# Editing a helical minibinder against an HU family protein

The surface covered by this binder ran from the target's N-terminal tail, across its first helices and a largely hydrophobic set of strands, to a short helix near its C-terminus. The target was an HU family DNA-binding protein from Neomegalonema sp., and the binder had 63 residues in three helices. Every structure and outcome here was computed, and none was measured.

Target sequence: MTRLTKLTLIAQVAEATGFHKDQVDAVLDEALAAIVETTGAGHEVSIKGFGAFERRSRGSRAGRNPQTGEAIEIRASSTLAFRASPALREEG

Starting binder: SEKKMKKLFKRLWKLLEKAEKQGDEEMAKYIAAIALITSAMAESGNPNAEKVAEKVIEEIEKQ

Computed backbone of the complex, before any changes:
Amino acid sequence: MTRLTKLTLIAQVAEATGFHKDQVDAVLDEALAAIVETTGAGHEVSIKGFGAFERRSRGSRAGRNPQTGEAIEIRASSTLAFRASPALREEG
Amino acid sequence: SEKKMKKLFKRLWKLLEKAEKQGDEEMAKYIAAIALITSAMAESGNPNAEKVAEKVIEEIEKQ
């Protein structure tokens, strides 16, 4: 089971660009932060030539804390909803 | 070039769809972050955009 990890990603980008891994790490963190902050604020992230995405939240639901019996909201589950740019679909 | 970058983005998109189908949101976020970075690089005229996209795609496809 092979996964792209943050370390593997940093290594590949640094190799491709000649940038230091610290620079790549910083850029990657900024990109991830921008995605999280923008979608968390309820806004769409649009990537020219690629697509757009937003976080779609499921409404929180009533549940119970099994330790306290306290009524709790089952954590609002959220997923990234993606749609392709029209440019990507031209060959399909 | 812009034409090559479009082809690379198509490949990235396919990988993102695969990650979503597999429920691998972490990989999907990493792919989205790379698309964001490389799109910004391409808009700035940075020739490394294509190289970055290619290397990342190759690493993912090694699975």

A script chose the edits. Each mutant was built from, and compared with, the parent sequence, meaning the best design up to that point.

## 1. E26Y and I37R

Both edits fell in binder helix 2, where E26 grazed target R3 and I37 rested against target V27, L28 and A31. The predicted call: far worse. No reliable bound arrangement emerged. Forcing a charged arginine into a hydrophobic patch was the likelier cause, although neither edit was tested alone.

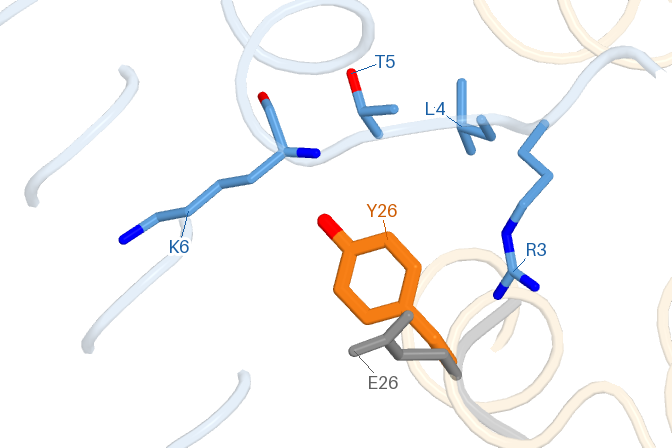
E26Y overlaid on the parent's pose near target R3, L4, T5 and K6, with the old side chain gray, the new one orange and target residues blue. The close-ups each come from a single predicted structure, whose polar contacts are dashed; the text goes by what most predictions agree on, which may be fewer bonds.

## 2. F9S

F9, in binder helix 1, lay against target G49 and F50. There was reason to expect that F9S made binding far weaker. The mutant could not be placed on the target with confidence. Glycine leaves backbone exposed for a flat ring to cover, and a small polar serine probably could not replace that packing.

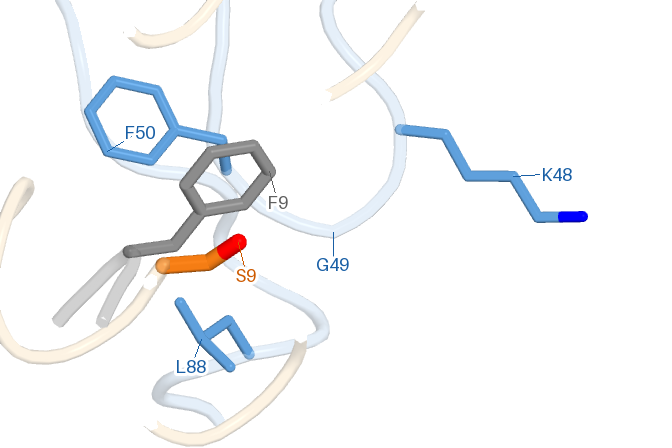
F9S beside target K48, G49, F50 and L88.

## 3. E59F

In binder helix 3, E59 touched target L4, T8 and Q12. Scoring E59F suggested better predicted binding. Phenylalanine kept those partners and added target T2, while binder K55 gained target Q12. A ring plausibly suited this uncharged patch better than a carboxylate, outweighing losses elsewhere that included the salt bridge from binder K10 to target E91. E59F joined the parent sequence.

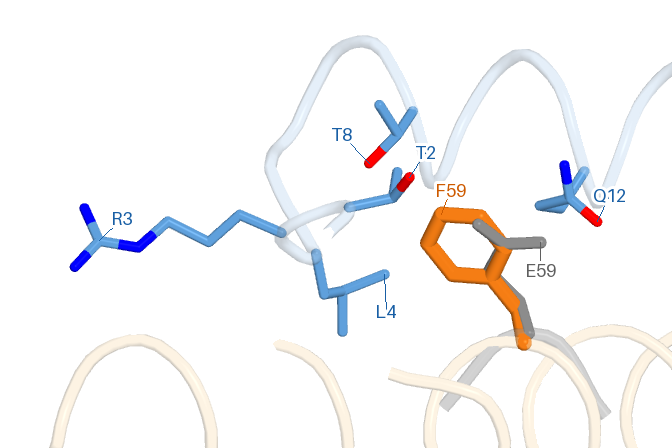
E59F with target T2, R3, L4, T8 and Q12.

## 4. K29L

K29, in binder helix 2, only brushed target L32, I35, V36 and L80. As for K29L, modelled binding was essentially unaffected. Leucine settled against target L80, but apparently buried too little extra surface to matter. The parent sequence kept lysine.

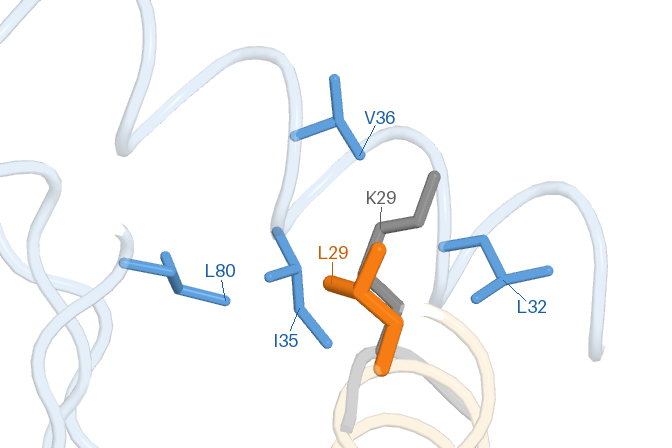
K29L near target L32, I35, V36 and L80.

## 5. F59L

The binder's new F59 spanned target T2, L4, T8 and Q12. Relative to the parent sequence, F59L weakened the predicted association. Leucine held only target T8 and Q12, and binder K55 lost its salt bridge to target E15. Hydrophobicity alone seemed insufficient without the ring's reach toward the target's tail.

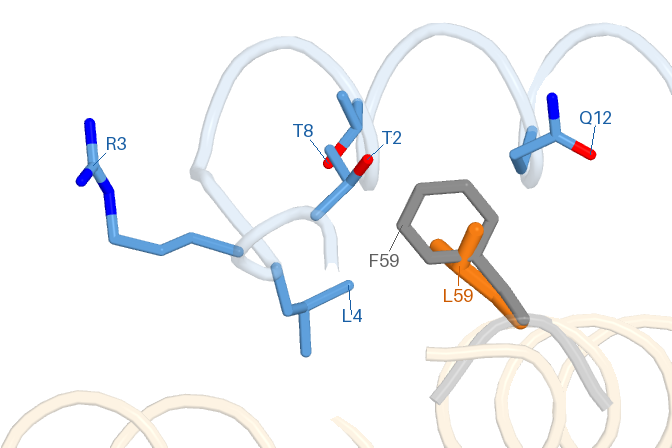
F59L with target T2, R3, L4, T8 and Q12.

## 6. E25A and I37D

In binder helix 2, E25 formed a salt bridge with target R55 and touched target L80, while I37 covered target V27, L28 and A31. In silico, this mutant's affinity declined sharply, and no dependable complex was found. The missing salt bridge may have contributed, but both mutants with a charge at binder position 37 fared badly, suggesting that this patch disfavored either sign.

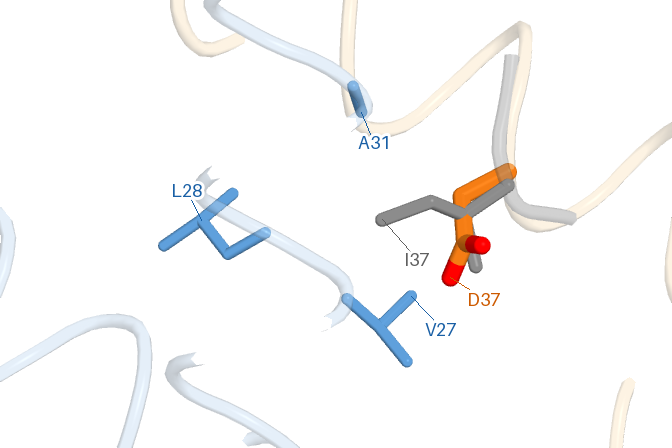
I37D overlaid on the parent's pose beside target V27, L28 and A31.

## 7. Q63F

Q63, the binder's last residue, made glancing contact with target M1, T2 and L4. The computed call on Q63F: worse. Phenylalanine did pack against target T2 and R3, so the contacts did not explain the decline.

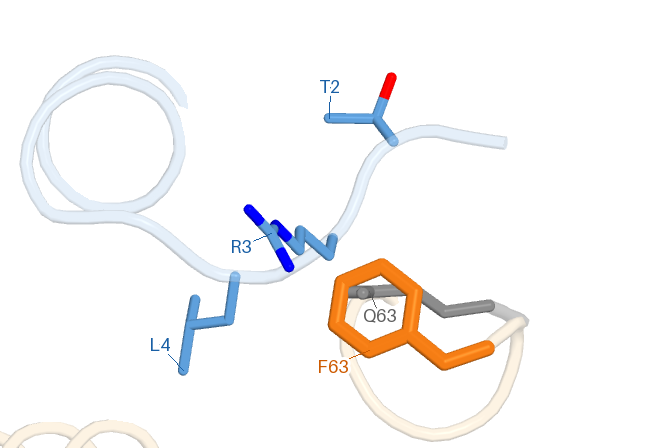
Q63F beside target T2, R3 and L4.

## 8. V52F

V52, in binder helix 3, sat against target V13. There was reason to expect weaker binding from V52F. The ring reached target V13 and T17, but binder N48 lost target T17, and binder S39 and E43 lost contacts with target K48. The extra bulk probably nudged other parts of the interface out of place.

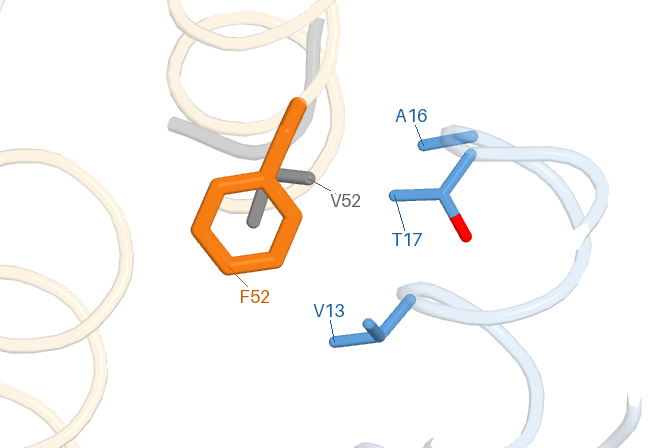
V52F facing target V13, A16 and T17.

## 9. K10R and Y30L

K10, in binder helix 1, touched target L88. Y30, in binder helix 2, nestled among target L4, T5, K6, L9 and L32 and hydrogen-bonded to the backbone of target K6. Scoring the pair suggested better predicted binding.

Arginine kept the packing and added hydrogen bonds to the backbone of target L88 and E90. Leucine retained tyrosine's packing partners without its hydrogen bond. Arginine's extra donors, leucine's compact fit or both may have helped. Both edits were carried forward.

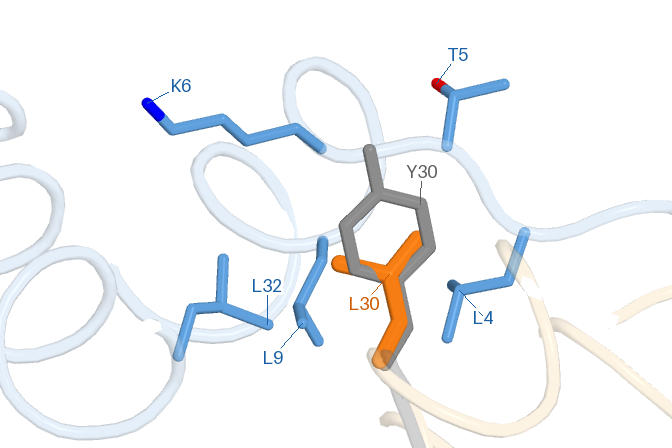
Y30L among target L4, T5, K6, L9 and L32.

## 10. L30P

Binder L30 now occupied that site among target L4, T5, K6, L9 and L32. With L30P, modelled binding suffered badly. Proline touched only target L4, and binder L36 and I37 lost target A31 and V27, respectively. Proline lacks the backbone NH that a helix relies on, so it probably distorted helix 2 as well as underfilling the site.

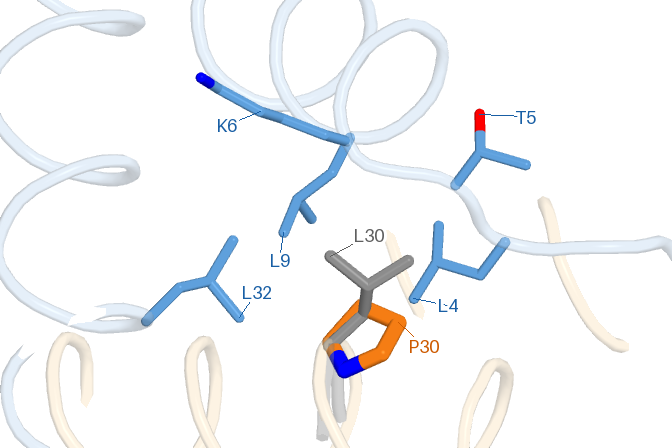
L30P among target L4, T5, K6, L9 and L32.

## 11. A28G and E43D

In binder helix 2, A28 had no lasting target contact, and E43 formed a salt bridge with target K48. Relative to the parent sequence, these edits weakened the predicted association. Aspartate kept the bridge and glycine skimmed target F82, while some packing on target M1 and R3 disappeared. Both new residues favor helices less than those they replaced, a possible cost that could not be assigned to either alone.

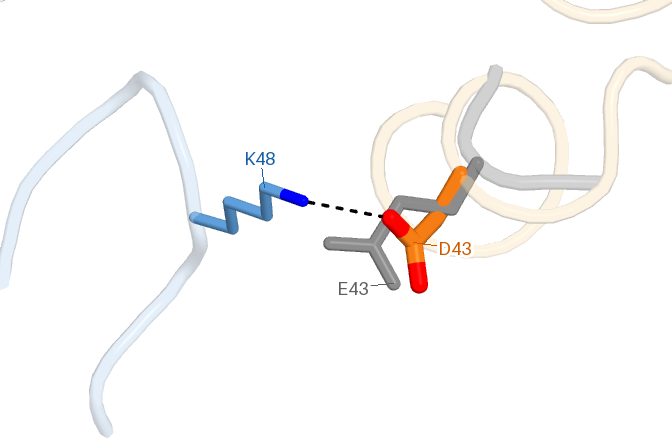
E43D beside target K48.

## 12. E25M and K51R

Binder E25 paired with target R55, while K51, in binder helix 3, grazed target A16. In silico, this mutant's affinity was about on par with the parent sequence. Methionine exchanged the salt bridge for packing on target F82, perhaps an even trade, and arginine stayed as peripheral as lysine. Neither edit was kept.

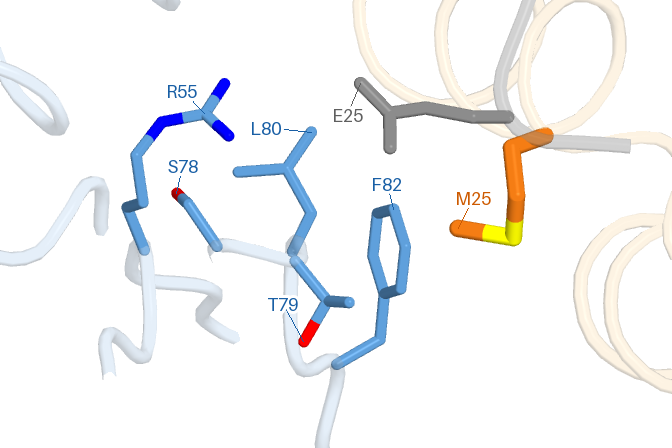
E25M near target R55, S78, T79, L80 and F82.

## 13. N48L

N48, early in binder helix 3, leaned on target T17. The predicted call on N48L: far better. Leucine touched the same residue, perhaps matching its methyl group better while also steadying the helix. Farther away, binder K6 and E25 gained hydrogen bonds to the backbone of target E90 and L80, respectively, and binder W13 traded target F50 for R89. The local contact alone did not explain so large a gain. N48L entered the parent sequence.

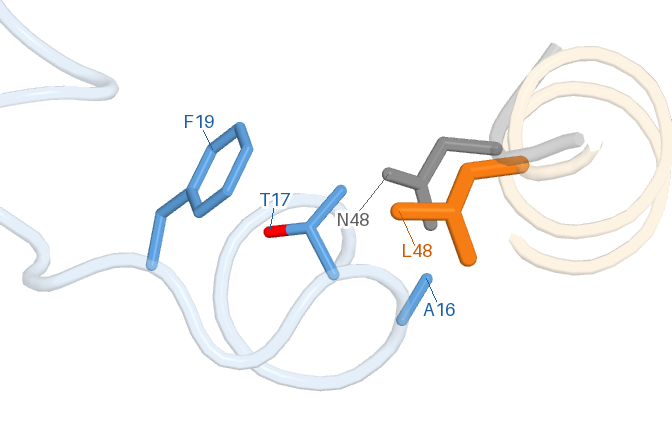
N48L beside target A16, T17 and F19.

## 14. K55T

K55, in binder helix 3, stretched along target Q12, E15 and A16 and formed a salt bridge with that glutamate. There was reason to expect that K55T made binding much weaker. Threonine kept target Q12 and A16 but lost E15. It lacked lysine's reach and charge, the likely problem, and its beta-branched shape may also have suited the helix poorly.

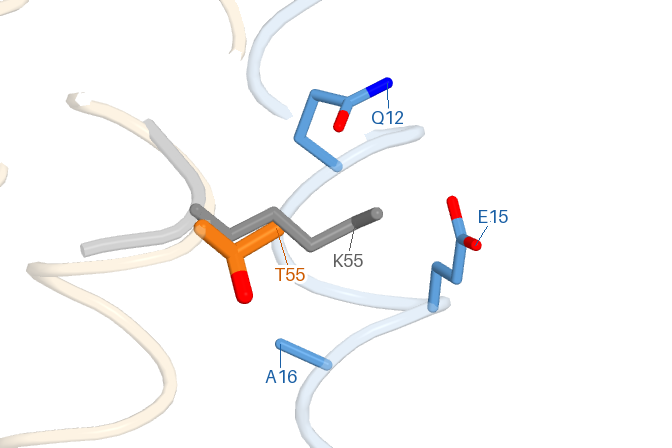
K55T facing target Q12, E15 and A16.

## 15. I31V

I31, in binder helix 2, had only slight contact with target F50. Scoring I31V suggested poorer predicted binding. Valine made no consistent target contact, and binder Q63 shifted its hydrogen bond from the backbone of target L4 to T2. These small changes explained little, though isoleucine may also have supported the binder's own core.

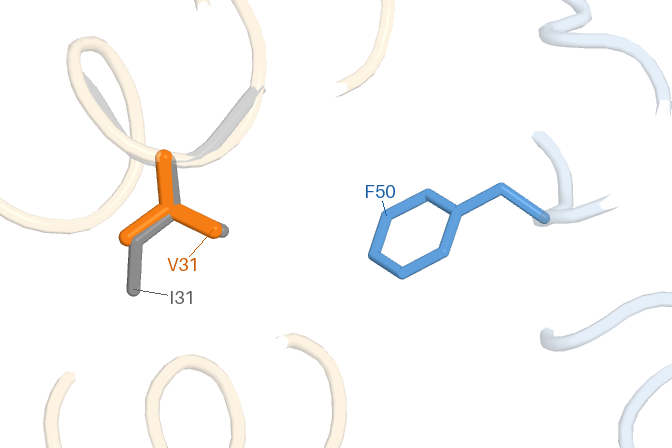
I31V near target F50.

## 16. K6R and K55V

K6, in binder helix 1, hydrogen-bonded to the backbone of target A87 and E90, while binder K55 touched target Q12 and A16 and bridged to target E15. With this pair, modelled binding suffered heavily. Arginine merely brushed target A87, L88 and E90, and valine lost target E15. The resemblance to K55T implicated the missing salt bridge, although K6R may have added to the cost.

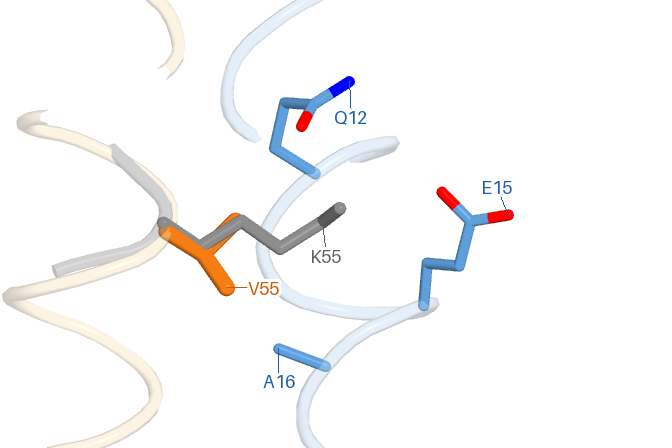
K55V facing target Q12, E15 and A16.

## 17. A28I

In the current parent sequence, binder A28 lightly touched target F53 and L80. Relative to that design, A28I did not appreciably alter the predicted association. Isoleucine packed more fully on both residues, suggesting room for a larger side chain but little net reward. Alanine stayed.

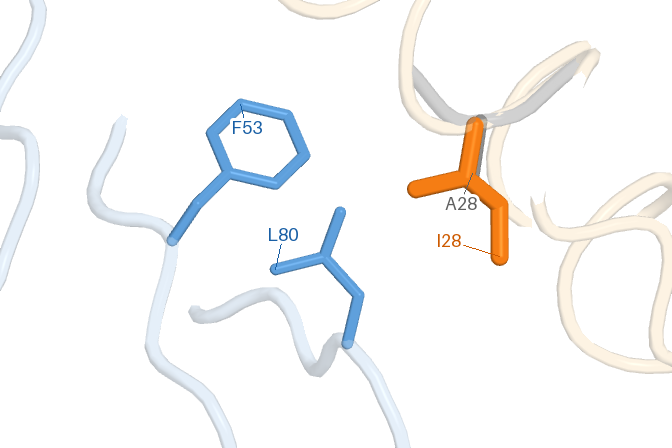
A28I beside target F53 and L80.

## 18. L12A

L12, in binder helix 1, pressed against target F50. In silico, the L12A mutant's affinity fell far below that of the parent sequence. Alanine still touched target F50, but binder W13 shifted from target R89 to F50 and R83, and binder L16 lost target F53. The smaller side chain probably left a gap that its neighbors filled poorly.

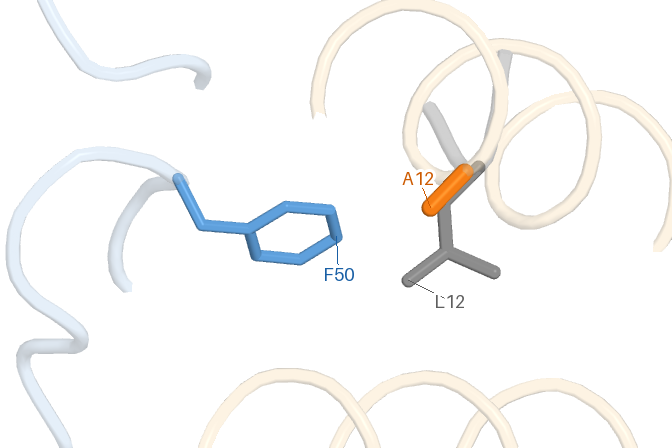
L12A beside target F50.

## What this target wants from a binder

The best design was mutant 13, which carried K10R, Y30L, N48L and E59F and was predicted to bind far better than the start.

Final binder: SEKKMKKLFRRLWKLLEKAEKQGDEEMAKLIAAIALITSAMAESGNPLAEKVAEKVIEFIEKQ

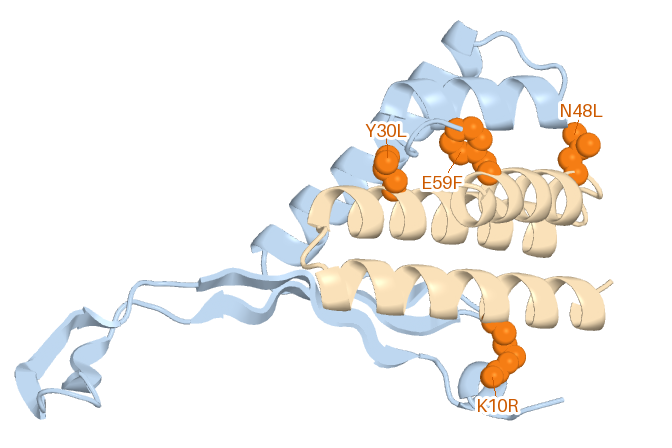
The final complex, with the target pale blue, the binder pale orange and the side chains that differ from the start as orange spheres.

The predictions favored substantial hydrophobic side chains around target F50. Binder F9 and L12 were both very costly to shrink, and W13 and L16, which were never edited, extended that face toward target F82. In binder helix 2, L30, L36 and I37 supplied aliphatic packing against the target's helices. In binder helix 3, the predictions favored leucine at 48 against target T17, a compact valine at 52 against target V13, and an aromatic ring at 59 reaching the target's tail.

Among polar contacts, the strongest case was for a long, positive side chain at binder position 55, opposite target E15. Binder K6 and R10 added hydrogen bonds to the target's C-terminal backbone, though their separate contributions remained unknown.

The predictions argued against proline at binder position 30, phenylalanine at 52 or 63, and trimming I31. Paired edits also cast doubt on a charge at 37 and on residues that weaken helix 2. Extra hydrophobic contact at binder positions 25, 28 and 29 brought no clear predicted benefit, so a new contact was not in itself a sign of a better design.